Nanobody variants against protein translation factor SUI1 homolog

Target, protein translation factor SUI1 homolog: MPEVCPICGLPKELCICKTIAKEEAKIRVYLEKRTYGKMVTIVDGIEEKANPKDLAKKLKTKLACGGTYKNGRIELRGDHKRKLKKLLIDAGFPEEKIEVE

Starting nanobody, numbered sequentially along the chain: DVQLVESGGGLVQAGGSLRLSCAASGFIFFFFYMYWGRQAPGKGREWVSGIDDNSDTTYYADSVKGRFTISRDNAKNTLYLQMNNLKPEDTALYYCARVSSYYSPPAYWGQGTQVTVSS

Modelled complex:
Amino acid sequence: MPEVCPICGLPKELCICKTIAKEEAKIRVYLEKRTYGKMVTIVDGIEEKANPKDLAKKLKTKLACGGTYKNGRIELRGDHKRKLKKLLIDAGFPEEKIEVE
Amino acid sequence: DVQLVESGGGLVQAGGSLRLSCAASGFIFFFFYMYWGRQAPGKGREWVSGIDDNSDTTYYADSVKGRFTISRDNAKNTLYLQMNNLKPEDTALYYCARVSSYYSPPAYWGQGTQVTVSS
């Protein structure tokens, strides 16, 4: 029989409860100005165990922008601050955990 | 509002096939892992099959391996379960669920579609 998580009911291979369910850290969304006046939108506070590299890839697709994950942060080229709160909610993050600075 | 709507259930003779659908709305479908569960009369819920967000990895309970195939169409926001070689013990209410790839519970569940397999 496949082993299932007692908290969420998913197979353990799909379950992430131990990795992120008990983290109460806030997700911060803010802008950084780079060289030549270029803006980068930063999503910070997502632990590596929660697969932020994959989330960055999906956000780039949804926003049709360049970006990367490095130094513990998702970096998205351009000013996407206004759209990102809703996208993170649509990805399953609770609104109260998202701070747009 | 988040909605998951199952369809495609019905009455079928043993050895037959059914294809279940789960139509999703109110959220960005490809951000979520999806799975099928079932509940037979007088029994607890049983996990049946799961699929990751891009269909790279699929999972099956031992009781359905080789007979059931999970799939998803992210362009149509729809999850599928192809059920072949059905047995009377597959009789159950079948429901789909979503789980975020990035944040733990709560999972969100549909209302289910009934599958009844007669001998």

The structures and binding effects described here are all computed, not measured.

1. True or false: would S104P boost the binder's affinity for the target? Prediction: True, affinity goes up. Serine at this CDR3 position rests against target C17 and A21, whereas proline settles among target C8, L10, I16 and I20. Its nonpolar ring probably suits this hydrophobic patch, and may also steady the loop. This mutant becomes the baseline.

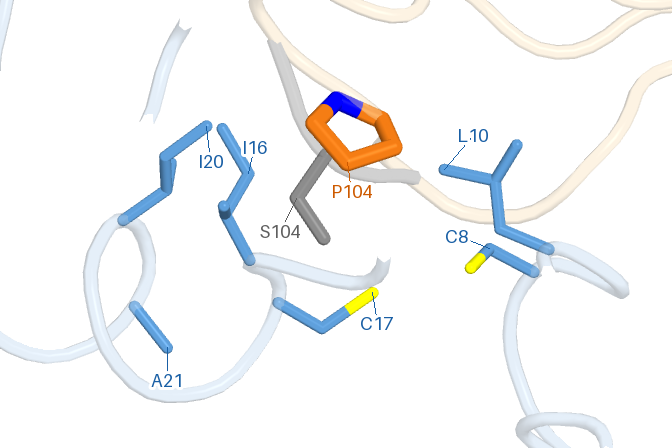
S104P with target C8, L10, I16, C17, I20 and A21, showing the old side chain in gray, the new one in orange and the target's residues in blue. Each close-up shows one of several predicted models, with close polar atoms joined by dashes; only those that persist from model to model count as bonds in the text.

2. Is binding better after Y103M, or not? Prediction: No, it's worse. The CDR3 tyrosine spans target I20, F93 and P94. Methionine keeps F93 and P94 but lets go of I20, suggesting that a broad ring covers this surface better than a thin, flexible chain. The baseline keeps Y103.

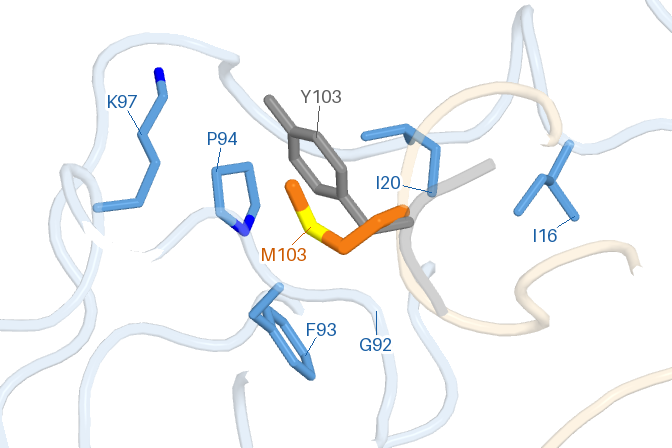
Y103M with target I20, F93 and P94.

3. How does S100M change binding to the target? Prediction: It erodes binding severely. The CDR3 serine hydrogen-bonds to the backbone of target A91. With methionine, the binder cannot be placed reliably on the target, so its contacts are unknown. Losing the hydroxyl and adding bulk are both plausible causes. The baseline keeps S100.

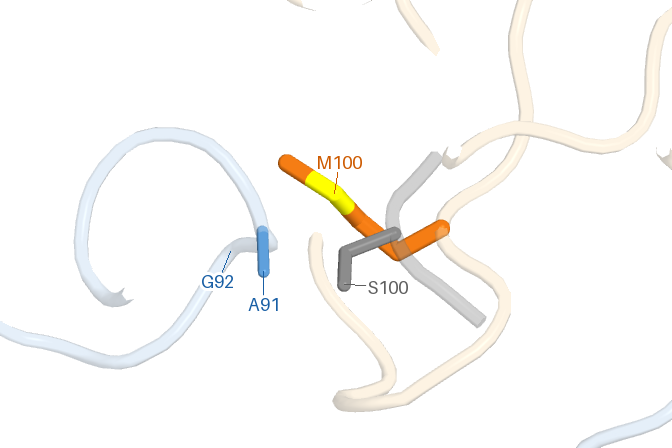
S100M with target A91 and G92.

4. If Y59E were made, would binding to the target suffer? Prediction: Yes, binding would suffer. The CDR2 tyrosine lies against target P11, while glutamate meets target L14 instead. Both partners are nonpolar, so a charged group is probably a poorer match than an aromatic ring. The edit is dropped.

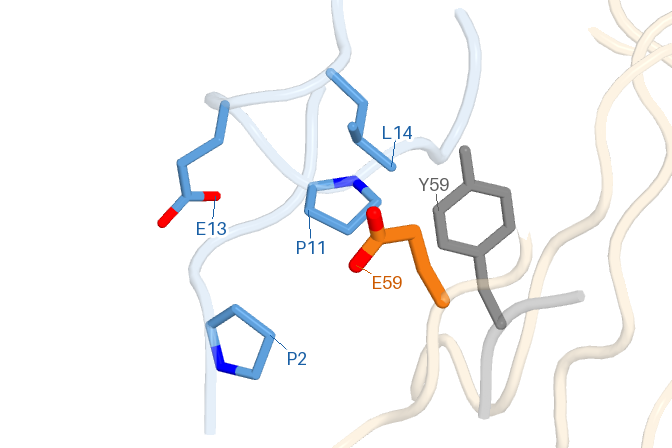
Y59E with target P2, P11, E13 and L14.

5. Might I28N make this nanobody a weaker binder? Prediction: Yes, a much weaker binder. The CDR1 isoleucine leans on target D90. The asparagine mutant yields no dependable arrangement of the complex, so contacts cannot explain the drop, though the loss of a hydrophobic side chain may matter. The baseline is unchanged.

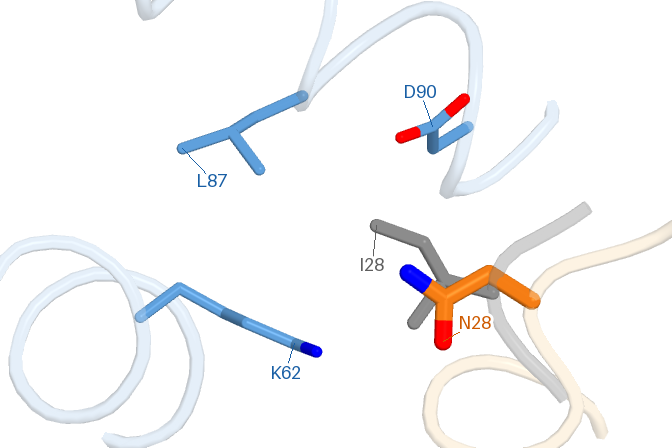
I28N with target K62, L87 and D90.

6. Would you expect P105G and A107P together to loosen the binder's hold? Prediction: No, they tighten it. In CDR3, position 105 only grazes target C8 before and after, and position 107 stays against that same cysteine. Elsewhere, binder Y35 picks up target L10 and L14, while binder Y33 leaves target L10 and P11. A change in loop shape may be responsible, but neither edit can be credited alone. Both enter the baseline.

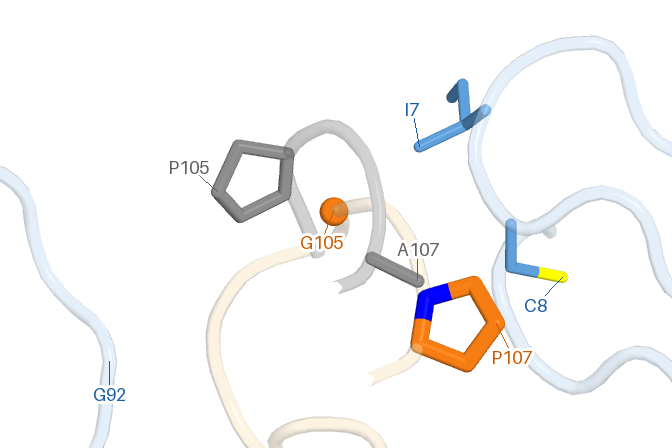
P105G and A107P with target I7, C8 and G92.

7. True or false: would G50Y raise affinity for the target? Prediction: False; affinity goes down. The CDR2 glycine has no lasting contact with the target. Tyrosine reaches target L10 and L14, but binder Y35 loses its contact with that same L14. The added ring may crowd its neighbor on a surface that is already covered. The baseline keeps G50.

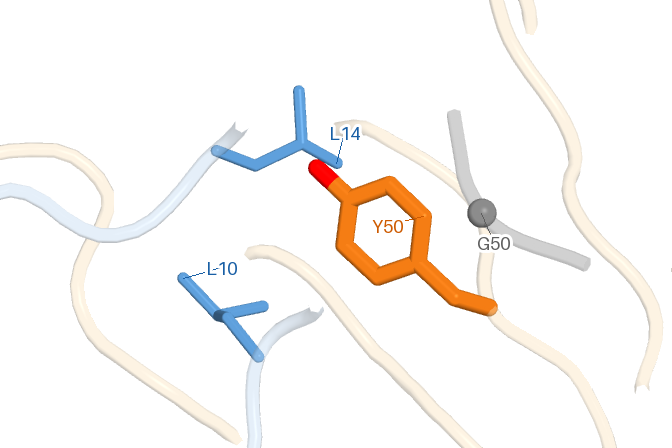
G50Y with target L10 and L14.

8. Is binding better after N54S, or not? Prediction: Not better; about the same. The CDR2 asparagine only brushes target D54 and K58, and serine makes no consistent contact. Nearby binder tyrosines trade partners, but this position seems to contribute little. The edit is not carried forward.

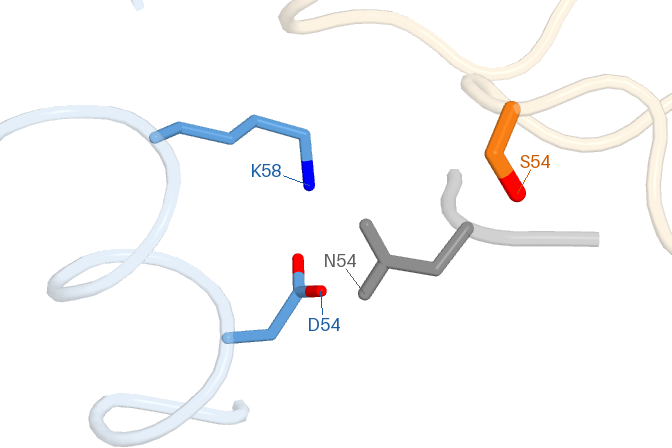
N54S with target D54 and K58.

9. Briefly, what does Y35R do to binding? Prediction: It erodes binding. The CDR1 tyrosine covers target L10 and L14. Arginine gives these up to lie against target G9 and hydrogen-bond to its backbone. That bond apparently does not repay the lost hydrophobic contact, and the baseline keeps Y35.

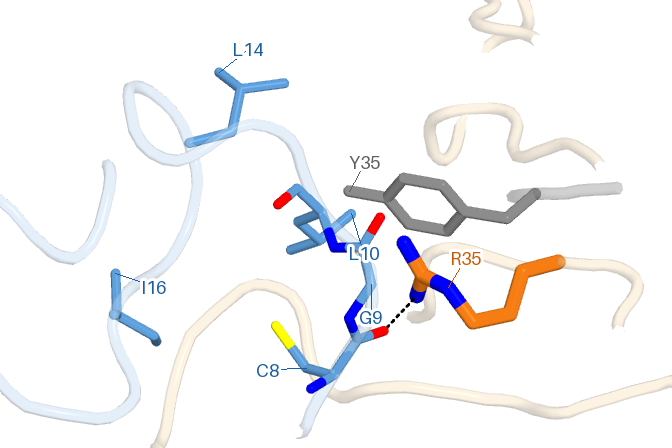
Y35R with target G9, L10 and L14.

10. If I28R were made, would binding suffer? Prediction: Yes, it would suffer greatly. Like isoleucine, arginine at this CDR1 position touches target D90, and it adds a salt bridge there. However, it also brings a positive charge close to target K62 and K86, and that repulsion probably outweighs the bridge. The edit is dropped.

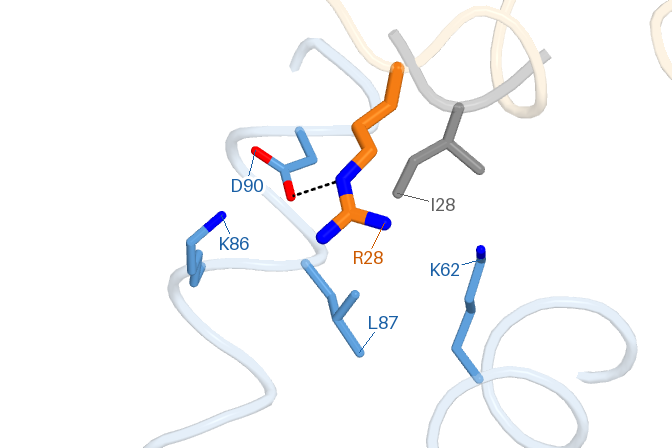
I28R with target K62, K86, L87 and D90.

11. Might Y102R and P104N together make this a weaker binder? Prediction: Yes, a far weaker one. In CDR3, Y102 hydrogen-bonds to target D54 and K58 while resting on target L55 and F93. Arginine keeps those nonpolar partners and forms a salt bridge with target D54, but sits near the like charge of K58. Binder N104 only skims the target, where proline sits against target C17 and I20. The bond from binder S100 to target A91 also disappears. Either edit could be responsible, and neither is kept.

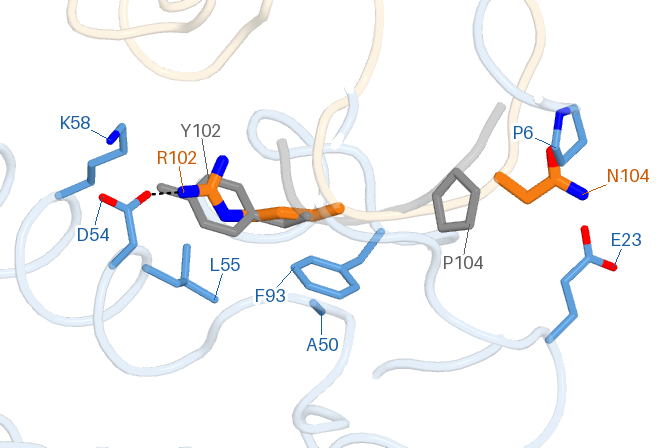
Y102R and P104N with target E23, A50, D54, L55, K58 and F93.

12. Would you expect F31W to loosen the hold on the target? Prediction: No, the hold is essentially unchanged. The CDR1 phenylalanine contacts target K58 and A91, and tryptophan extends this to target K62, L87 and D90. Meanwhile, binder Y35 and Y59 lose touch with target L14, so gains and losses may cancel. The baseline keeps F31.

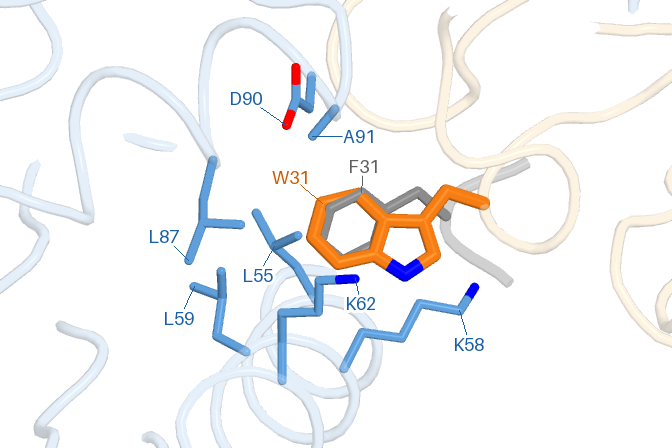
F31W with target K58, K62, L87, D90 and A91.

13. True or false: would G105L boost affinity? Prediction: False; affinity goes down. The CDR3 glycine hardly reaches target C8. Leucine meets target G92, while binder Y35 loses target L14. The contacts offer no clear explanation, though the loop may favor glycine's small size or backbone freedom. G105 stays in the baseline.

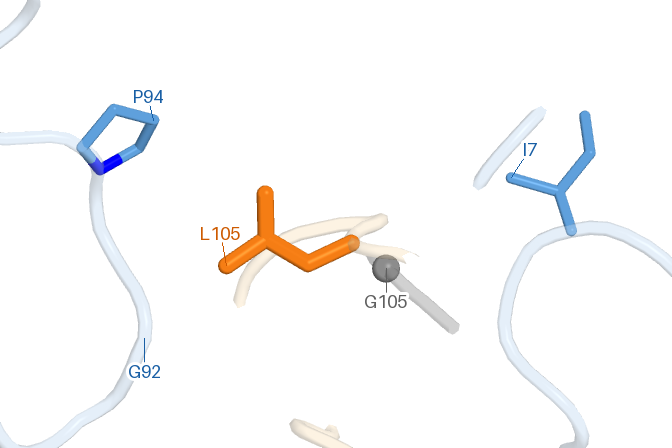
G105L with target I7, G92 and P94.

14. Is binding better after V99D, or not? Prediction: No, it's worse. Both side chains sit against target L10 from CDR3, but aspartate puts a charge on that hydrophobic surface, which is likely costly. Binder S100 also loses its hydrogen bond to target A91, although binder I28 gains a backbone bond to target D90. The baseline keeps V99.

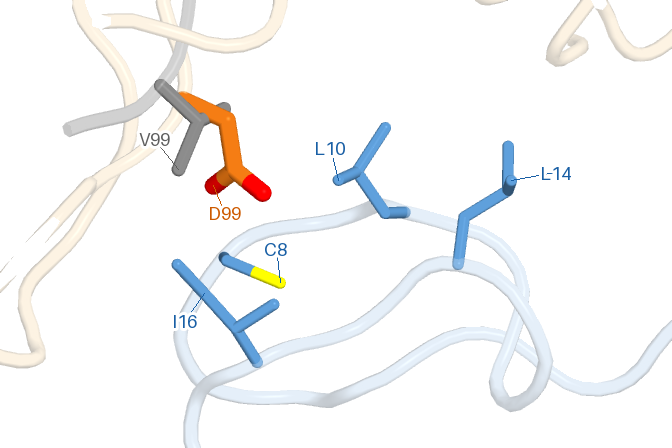
V99D with target C8, L10, L14 and I16.

15. In short, how does D53Y change binding? Prediction: It weakens binding. The CDR2 aspartate forms a salt bridge with target K58, despite lying near the negative charge of target D54. Tyrosine touches both and hydrogen-bonds to D54, but cannot form the bridge. The charge pairing seems to be worth more, and the baseline keeps D53.

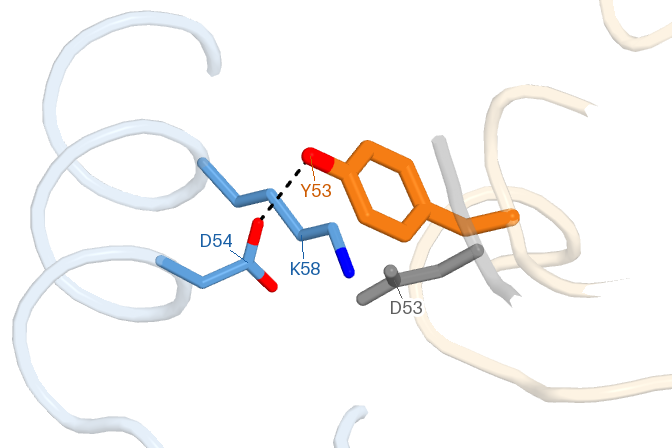
D53Y with target D54 and K58.

16. If I28L were made, would binding suffer? Prediction: No, binding would actually improve. Isoleucine at this CDR1 position contacts target D90. Leucine fits against target K62, L87, D90 and A91, and its backbone hydrogen-bonds to that of D90. As the two side chains are alike in size and both nonpolar, the benefit probably comes from where they branch. I28L joins the baseline.

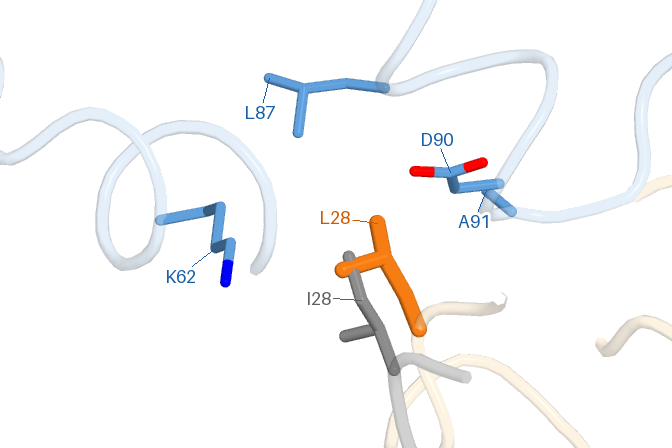
I28L with target K62, L87, D90 and A91.

17. Could F30D make this a weaker binder? Prediction: Not weaker; stronger, in fact. The CDR1 phenylalanine lies along target K58. Aspartate gives up that packing, keeps the backbone hydrogen bond to K58 and adds a salt bridge with target K62. A negative charge appears to suit these helix lysines better than a ring does. F30D joins the baseline.

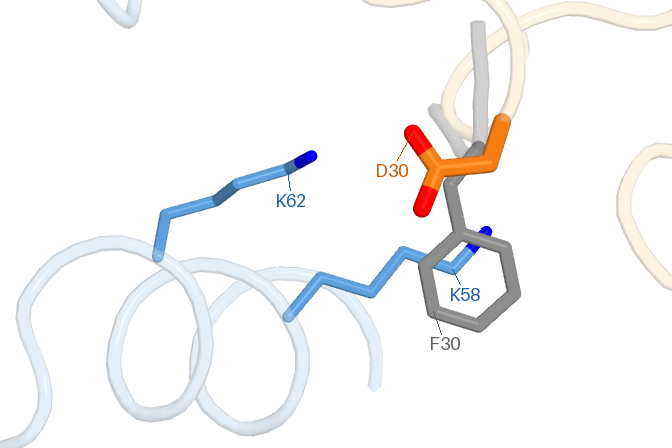
F30D with target K58 and K62.

18. Would you expect P104W to loosen the binder's hold? Prediction: Yes, it loosens. In the baseline, this CDR3 proline nestles against target L10 and I16, whereas tryptophan meets target I16 and I20. Binder W47 also shifts from target P2 and V4 to P11. Being hydrophobic seems insufficient here, and proline's compactness or rigidity may count too. The baseline keeps P104.

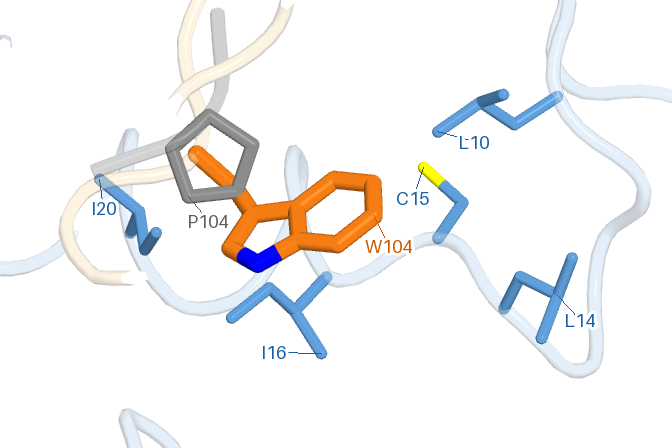
P104W with target L10, I16 and I20.

19. True or false: would L28K and D53E together boost affinity? Prediction: False; affinity goes down. In CDR1, lysine still touches target D90, but loses leucine's other contacts and its backbone bond, and approaches the like charge of target K86. In CDR2, glutamate touches target K58 without the salt bridge and remains near the negative target D54. Both changes look unfavorable, but their effects cannot be separated. Neither is kept.

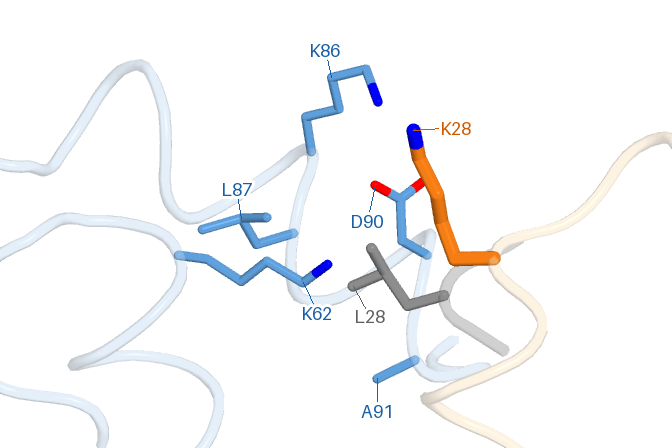
L28K with target K62, K86, L87, D90 and A91.

The best design overall is mutant 17, which carries I28L, F30D, S104P, P105G and A107P. It is predicted to bind far better than the starting nanobody, and its interface is modelled with confidence.

Its sequence: DVQLVESGGGLVQAGGSLRLSCAASGFLFDFFYMYWGRQAPGKGREWVSGIDDNSDTTYYADSVKGRFTISRDNAKNTLYLQMNNLKPEDTALYYCARVSSYYPGPPYWGQGTQVTVSS

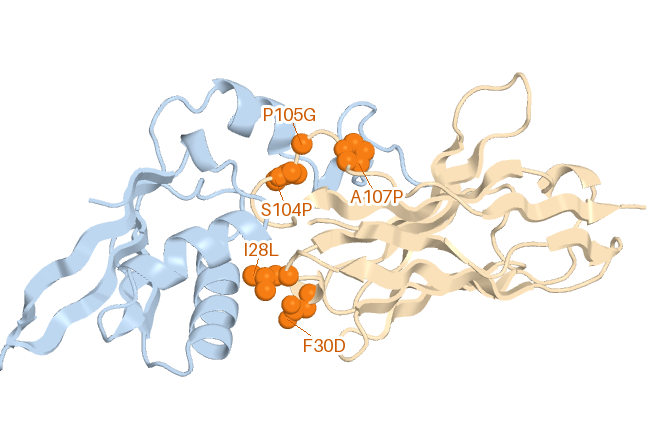
The whole final complex, with the target in pale blue, the binder in pale orange and the side chains that differ from the start as orange spheres.

What does this target want from a binder? Along the target helices bearing K58, K62, L87 and D90, the predictions favor leucine at binder position 28 and an aromatic ring at 31, where phenylalanine and tryptophan do about equally well. They favor aspartates at binder positions 30 and 53, paired with target K62 and K58 respectively.

In CDR3, the predictions favor a small hydrogen-bonding serine at 100 for the backbone of target A91, and tyrosine at 103 across target I20, F93 and P94. Binder Y102 supplies both hydrogen bonds and nonpolar contact, though it is never edited alone. Over the hydrophobic patch around target C8, L10, L14 and I16, the favored binder residues are a nonpolar V99, a compact P104, the G105 and P107 pair, and tyrosines at 35 and 59.

The predictions argue against polar or positive side chains at binder position 28, charges at 35, 59 and 99, and bulky replacements at 50, 53, 100, 104 and 105. A new contact or salt bridge is not enough by itself to improve predicted binding, especially when it displaces a neighbor or brings like charges together.